Designing a nanobody against a Streptomyces anti-sigma factor antagonist

Target, the anti-sigma factor antagonist: MLSSPNEDRAVRISTRQERSALVLTVSGDLDIDSVAPLGLALTAAADDDSGPVVVDLSGVGFADSTTVNVLLQGHTALGDRLRLAAPSPFMRRLIDVIGLGSALPVLPTVDDAIDAVLPS

Starting nanobody, numbered sequentially rather than by an antibody scheme: QVQLQESGGGLVQAGGSLRLSCAASGRTSDLLGIGWFRQAPGKEREFVATVFLNVGLTVYADFVKGRFTLSRDNAKNMVYLQMNSLKPEDTAVYYCGALAAGRGGPGLGLYGYWGQGTQVTVSS

Backbone model:
């Protein structure tokens, strides 16, 4: 039988501090069954830190309307701290179609997203 | 099981105004957003404006430049697009679309429900 492709689609979230920003690196396919860890991470970032929060979308191969809702709820909690970075071609198309870039900063690289956020 | 019906399109002179309406009916409690899109002949359907119902955030395409305003009446399940300072380039069929929970895919696949469209024609 086939190898399990689900490992390539499994959601993984790692965090690191880079300069003044918290960087959330997300990989996998985000949907109603897998998006909760991202939501929890954004909530935790709102509670624990005053600096920029960058969501690195470079490893995200699929997202749905529930994912969009989680990102918007993150924006409500984080305000101007939240930045989206390095969207895959899929994510860039999704962001463009729904107009999300009008609400949230979307930058080509993680470094751009960190550098675009000014300290207090 | 959501039905969307647009109305308010028509012919208008450049510089004029129109107000489009989108009536939503059926199981509307699970909708995450309602938006307006437009499609000119030979072009892909493009984003105009969306309200994300859960957070109350409204976003607009860059070409709108403050000319269009999206508003809503939750009691009537209505979303409106007030279009001012219309240009011939705004000529298109305007559609409302609904962002439903659990819908995914690239591009417009996120919008699980669509109306049939209303024609807007702006003459010079």
């Amino acid at each position: 039988m086939l190898s399990s492709p689900n490992e390539d689609r499994a959601v993984r979230i790692s965090t690191r501090q880079e300069r003044s920003a918290l960087v959330l690196t997300v990989s996998g396919d985000l949907d109603i069954d897998s998006v909760a860890p991202l939501g929890l991470a954004l909530t935790a970032a709102a509670d624990d830190d005053s600096g920029p929060v960058v969501v690195d979308l470079s490893g995200v191969g699929f997202a749905d309307s529930t994912t969009v809702n989680v990102l918007l709820q993150g924006h409500t909690a984080l305000g101007d701290r939240l930045r989206l970075a390095a969207p895959s071609p899929f994510m860039r198309r999704l962001i463009d179609v729904i107009g999300l870039g009008s609400a949230l900063p979307v930058l080509p690289t993680v470094d751009d997203a960190i550098d675009a956020v000014l300290p207090s | 099981q959501v039905q969307l019906q647009e109305s308010g399109g028509g012919l208008v002179q450049a510089g004029g105004s129109l107000r489009l309406s989108c009536a939503a009916s059926g199981r509307t409690s699970d909708l995450l957003g309602i938006g307006w899109f437009r499609q000119a002949p030979g072009k892909e359907r493009e984003f105009v404006a969306t309200v994300f119902l859960n957070v109350g955030l409204t976003v607009y395409a860059d070409f709108v430049k403050g000319r269009f305003t999206l508003s809503r009446d939750n009691a009537k399940n209505m979303v409106y697009l007030q279009m001012n300072s219309l240009k011939p380039e705004d000529t298109a069929v305007y559609y409302c679309g609904a962002l439903a929970a659990g819908r995914g895919g690239p591009g417009l696949g996120l919008y699980g429900y669509w109306g049939q469209g209303t024609q807007v024609t702006v003459s010079s």

All structures and binding outcomes here are computed predictions, untested by experiment.

1. Q: The nanobody's Gly102, in CDR3, hydrogen-bonds through its backbone to the target's Ser65. Is G102Y predicted to harm binding? A: No, it is about neutral, and the starting design remains the current lead. Tyr102 keeps the same bond, which needs no side chain, and its ring adds no contact.

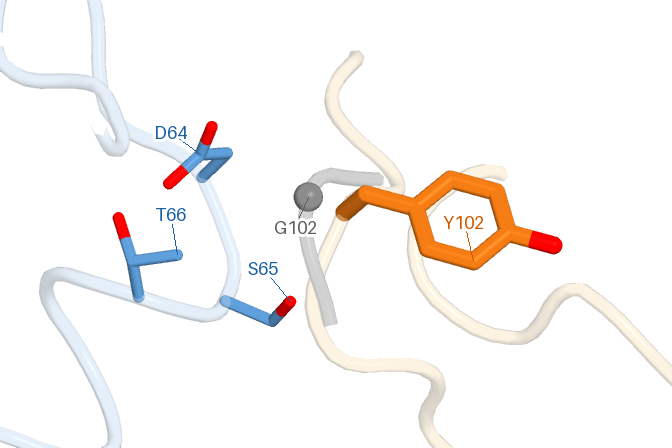
G102Y near the target's Asp64, Ser65 and Thr66, with the old side chain gray, the new one orange and target residues blue. In every panel, a dashed line is a polar contact in that particular model; the description keeps to bonds found in a majority of the models.

2. Q: Leu110 in CDR3 rests against the target's Asp64, Ser65 and Leu94. Is the L110M variant a stronger predicted binder than the current lead? A: No, roughly equivalent, so leucine stays. Methionine keeps those partners and reaches the target's Val68, while the nanobody's Phe47 and Tyr60 each lose a contact. A flexible hydrophobic chain seems an adequate substitute.

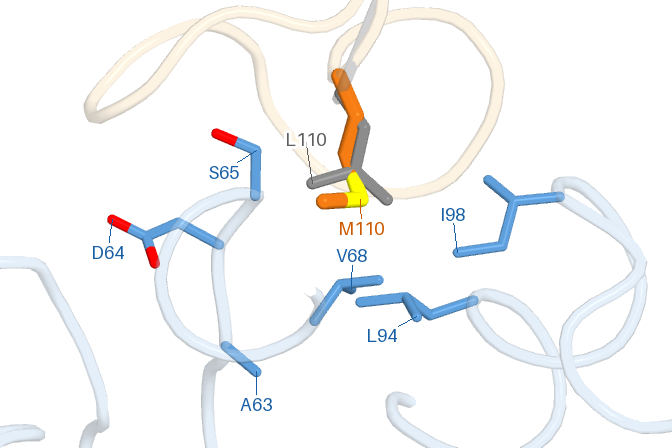
L110M among target residues including Asp64, Val68 and Leu94.

3. Q: Gly107 in CDR3 only grazes the target's Arg93 and Val97. What does G107P do to the modelled interaction? A: It tightens it, and this variant becomes the current lead. Pro107 nestles against the target's Phe90, Arg93, Leu94 and Val97. Its ring probably covers this largely hydrophobic helix face while stiffening the loop.

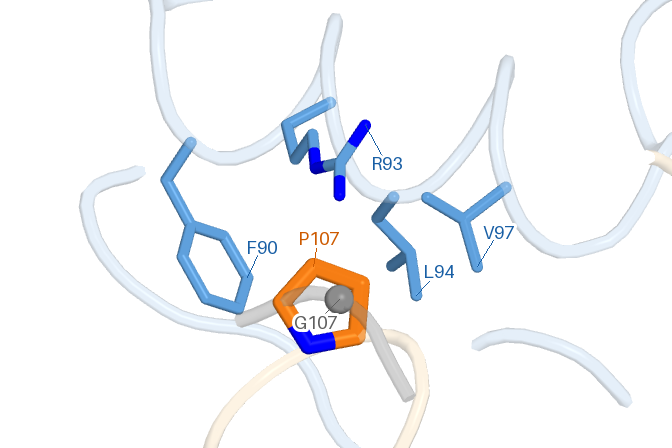
G107P beside the target's Phe90, Arg93, Leu94 and Val97.

4. Q: Phe52 in CDR2 touches the target's Leu72, and Tyr111 in CDR3 touches its Ile98. True or false: with F52Y and Y111F, predicted binding stays about the same? A: False; it improves, and both mutations are carried forward. Each ring keeps its partner, and the nanobody's Phe47 gains contact with Ile98. One hydroxyl is added and another removed in the same step, so neither mutation can take the credit.

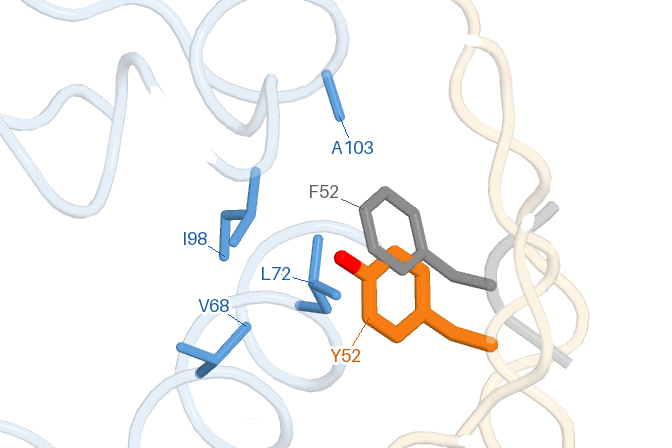
F52Y with the target's Val68, Leu72, Ile98 and Ala103.

5. Q: Leu99 in CDR3 lies against the target's Ser65. Is the nanobody with L99W expected to bind more weakly or more strongly? A: Much more weakly, so Leu99 stays. Tryptophan reaches the target's Ile98 as well, but the nanobody's Arg103 loses its hydrogen bonds to Ser65, and Tyr60 loses its bond to the target's Ser102. The bulky ring may push CDR3 out of position.

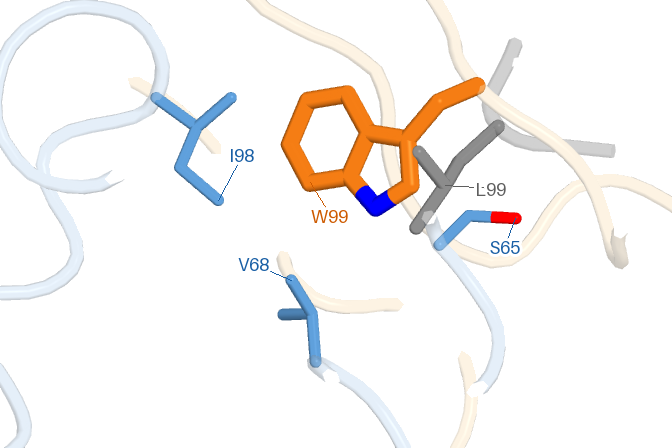
L99W near the target's Ser65, Val68 and Ile98.

6. Q: In the current lead, Gly102 in CDR3 makes backbone hydrogen bonds to the target's Ser65 and Thr66. Is G102R detrimental to predicted binding? A: No, it is advantageous and joins the current lead. Arg102 keeps the Ser65 bond and lies against the target's Ile32. Elsewhere, the nanobody's Phe37 meets Val97, and Tyr52 touches Ile98 and hydrogen-bonds to its backbone. With no new salt bridge, the gain may come from arginine's reach, since the earlier tyrosine added no such contact.

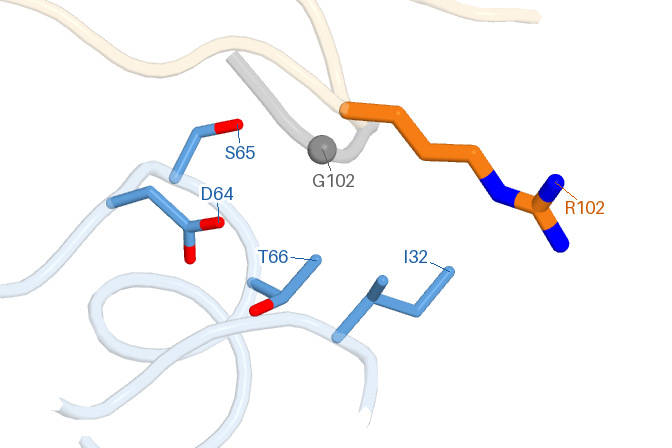
G102R with the target's Ile32, Asp64, Ser65 and Thr66.

7. Q: Ala101 in CDR3 also bonds to the target's Ser65 through its backbone. Does A101Y make a stronger predicted binder than the current lead? A: No, a far weaker one, and it is dropped. Tyr101 touches and hydrogen-bonds to the target's Asn69, but the Ser65 bond goes, as does Arg102's contact with the target's Ile32. Even a new salt bridge from the nanobody's Arg103 to Asp31 does not compensate. The loop probably has to rearrange around the ring.

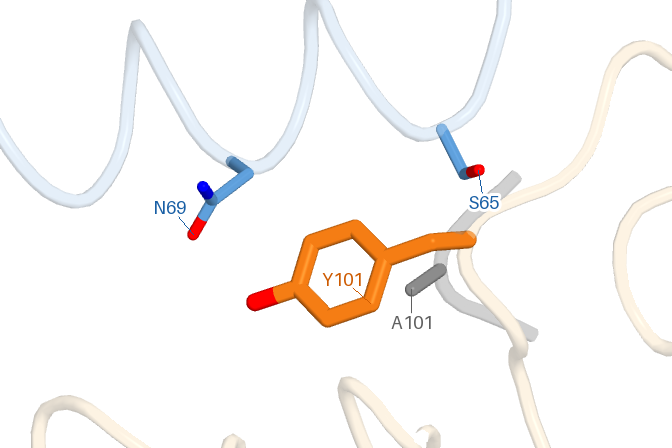
A101Y beside the target's Ser65 and Asn69.

8. Q: Ala101 bonds to the target's Ser65, and Leu110 now touches its Asp64 and Leu94. What do A101Y and L110V together do to the computed interaction? A: They loosen it greatly, and neither is kept. This time Tyr101 retains the Ser65 bond and meets the target's Ile32 and Thr66, while Val110 touches Asp64, Ser65 and Leu94. Arg102 again loses Ile32, and Arg103 loses its backbone-to-backbone bond with Ser65, suggesting a disturbed CDR3.

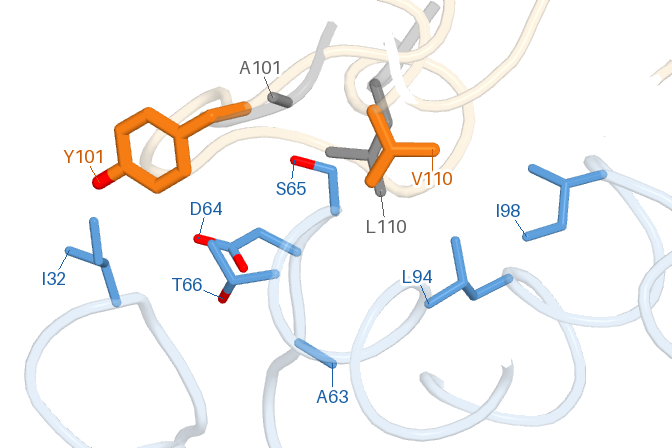
A101Y and L110V with target residues including Ile32, Ser65, Thr66 and Leu94.

9. Q: Leu110 contacts the target's Asp64 and Leu94 in the current lead. True or false: L110V alone leaves predicted binding about equal? A: False; it is far worse, so leucine remains, and either mutation from the previous step is harmful by itself. Valine keeps both partners and adds Ser65, yet the nanobody's Ala101 and Arg103 each lose a Ser65 bond, and Arg102 leaves Ile32. Since methionine was tolerated, valine may be too short, or branched too near the backbone, to support the loop.

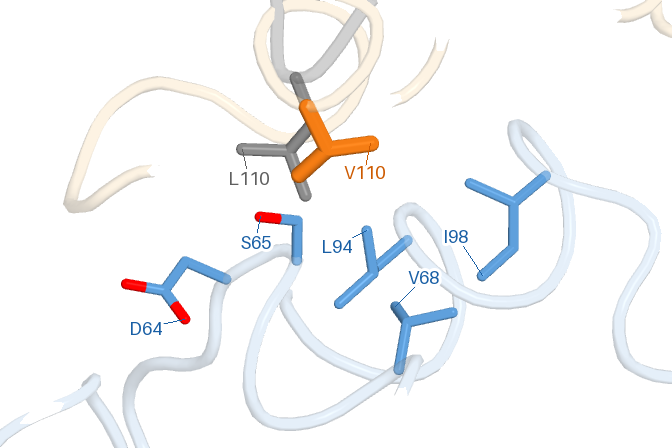
L110V near the target's Asp64, Ser65, Val68, Leu94 and Ile98.

10. Q: Leu32 in CDR1 touches the target's Ser65 and Asn69, and Asn54 in CDR2 hydrogen-bonds to Asn69. Is predicted binding weaker or stronger with L32Y and N54S? A: Far weaker, and both are discarded. Tyr32 adds the target's Thr66 and Ser54 keeps the hydrogen bond, so the local contacts do not explain the drop. Farther off, the nanobody's Tyr52, Leu57 and Val59 each lose a packing partner, hinting that CDR2 shifts.

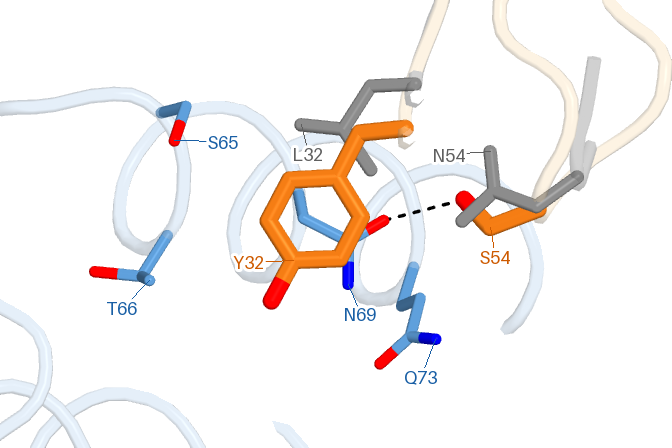
L32Y and N54S with the target's Ser65, Thr66, Asn69 and Gln73.

11. Q: Leu32 sits against the target's Ser65 and Asn69, and Leu57 in CDR2 against its His75. Are L32F and L57S together expected to damage binding? A: Yes, severely, and both leucines stay. The complex cannot be modelled reliably, so there are no new contacts to interpret. A ring at 32 might crowd the helix, or serine might leave His75 uncovered, but this step cannot separate the two.

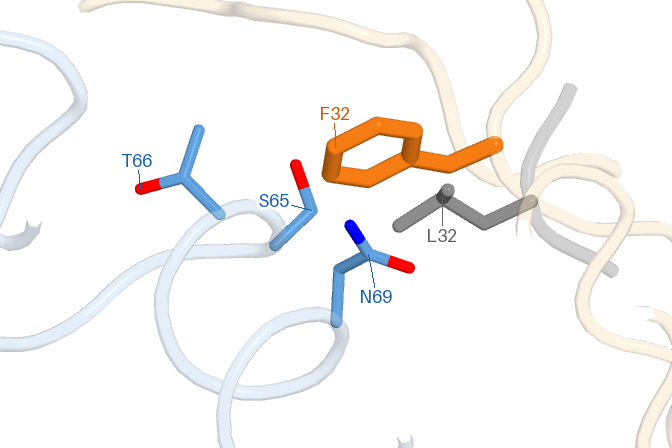
L32F with the target's Ser65, Thr66 and Asn69.

12. Q: Val59 in CDR2 presses on the target's Gly99. Is the V59N variant predicted to bind more strongly than the current lead? A: No, far more weakly, so valine is retained. Asn59 only brushes the target's Ala103, and the nanobody's Leu32, Phe37 and Ala101 each lose a contact. A polar amide probably cannot replace valine's close hydrophobic fit.

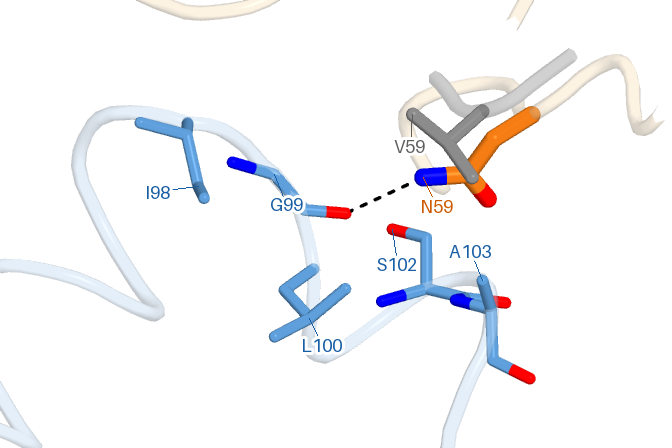
V59N near target residues including Gly99, Ser102 and Ala103.

13. Q: Val59 touches the target's Gly99, and Pro107 covers its Phe90, Arg93, Leu94 and Val97. How do V59I and P107I change the modelled interaction? A: They loosen it sharply and are not adopted. Ile59 meets the target's Leu72 and Ala103 instead, Ile107 retains only Arg93, and the nanobody's Asn54 loses its Asn69 bond. Losing proline's fit is a plausible cause, though V59I may contribute.

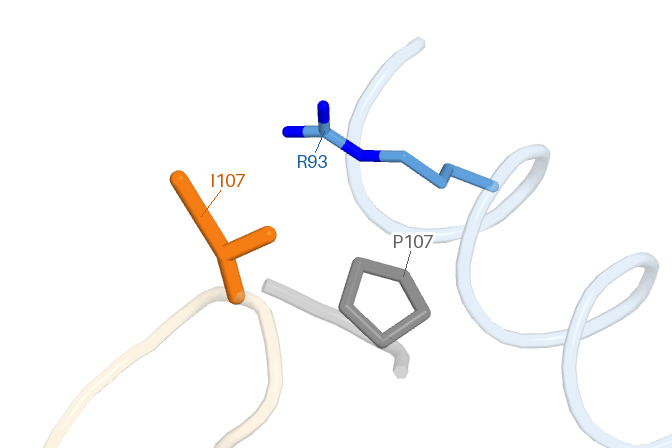
P107I beside the target's Arg93, with the old binder laid onto the new pose.

14. Q: Asn54 hydrogen-bonds to the target's Asn69, while Leu99 now only skims its Ser65 and Val68. True or false: the variant with N54I and L99Q should bind about as well as the current lead? A: False; it is predicted to bind far worse and is set aside. No trustworthy arrangement of the complex emerges. Isoleucine's side chain cannot hydrogen-bond, and glutamine puts a polar group in place of a hydrophobic one, so either could be responsible.

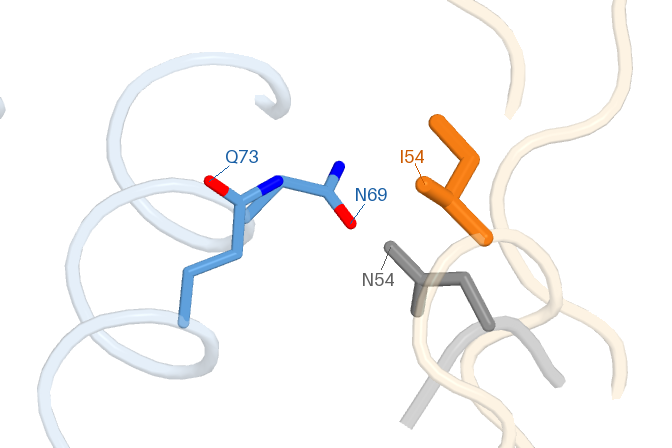
N54I with the target's Asn69 and Gln73.

15. Q: Leu57 in CDR2 leans on the target's His75. Is the nanobody with L57M a weaker or stronger predicted binder? A: Much weaker, so the current lead stands. Methionine keeps His75 and adds the target's Leu72, but the nanobody's Phe37, Tyr52 and Val59 lose their packing against Val97, Ile98 and Gly99, respectively. Other contacts appear, so the cause is uncertain; the longer chain may nudge the nanobody off that stretch.

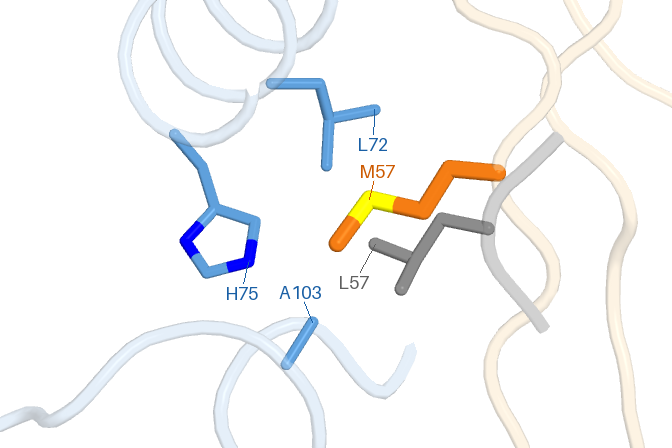
L57M near the target's Leu72, His75 and Ala103.

The best design carries G107P, F52Y, Y111F and G102R, and is predicted to bind far better than the start, with a confidently modelled interface: QVQLQESGGGLVQAGGSLRLSCAASGRTSDLLGIGWFRQAPGKEREFVATVYLNVGLTVYADFVKGRFTLSRDNAKNMVYLQMNSLKPEDTAVYYCGALAARRGGPPLGLFGYWGQGTQVTVSS

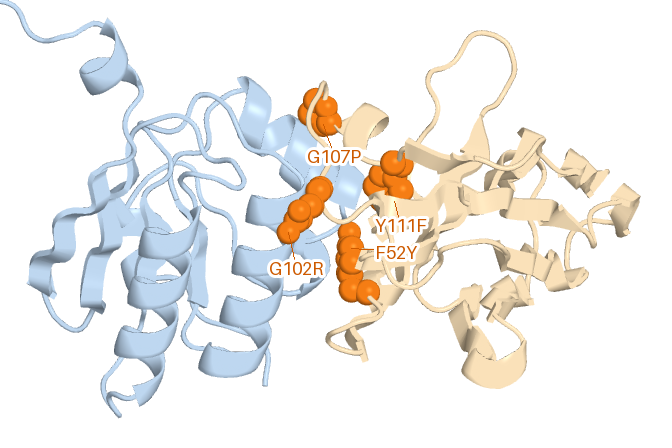
The final complex, with the target pale blue, the nanobody pale orange and side chains that differ from the start as orange spheres.

For this target, the predictions favor a CDR3 whose backbone, from Ala100 to Arg103, hydrogen-bonds to the target's Ser65. Within that stretch they prefer small alanine at 101 and a long arginine at 102 that reaches the target's Ile32. They also favor nonpolar cover for the helix bearing the target's Phe90, Leu94 and Val97: proline at nanobody position 107, leucine or perhaps methionine at 110, and the aromatic rings of Phe37 and Phe111.

In CDR2, the favored design sets Tyr52 against the target's Leu72 and Ile98, polar Asn54 against Asn69, and hydrophobic Val55, Leu57 and Val59 against Leu72, His75 and Gly99. Leu32 in CDR1 and a salt bridge from framework Glu44 to the target's Arg93 add support.

The predictions argue against large rings at nanobody positions 99 and 101, valine at 110, asparagine at 59 and methionine at 57. Changes at 32 and 54, and replacing Pro107, fared poorly only in pairs, so those warnings are less certain. An extra local contact often came with losses elsewhere, so the predictions favor mutations that add packing while preserving the hold on the target's Ser65.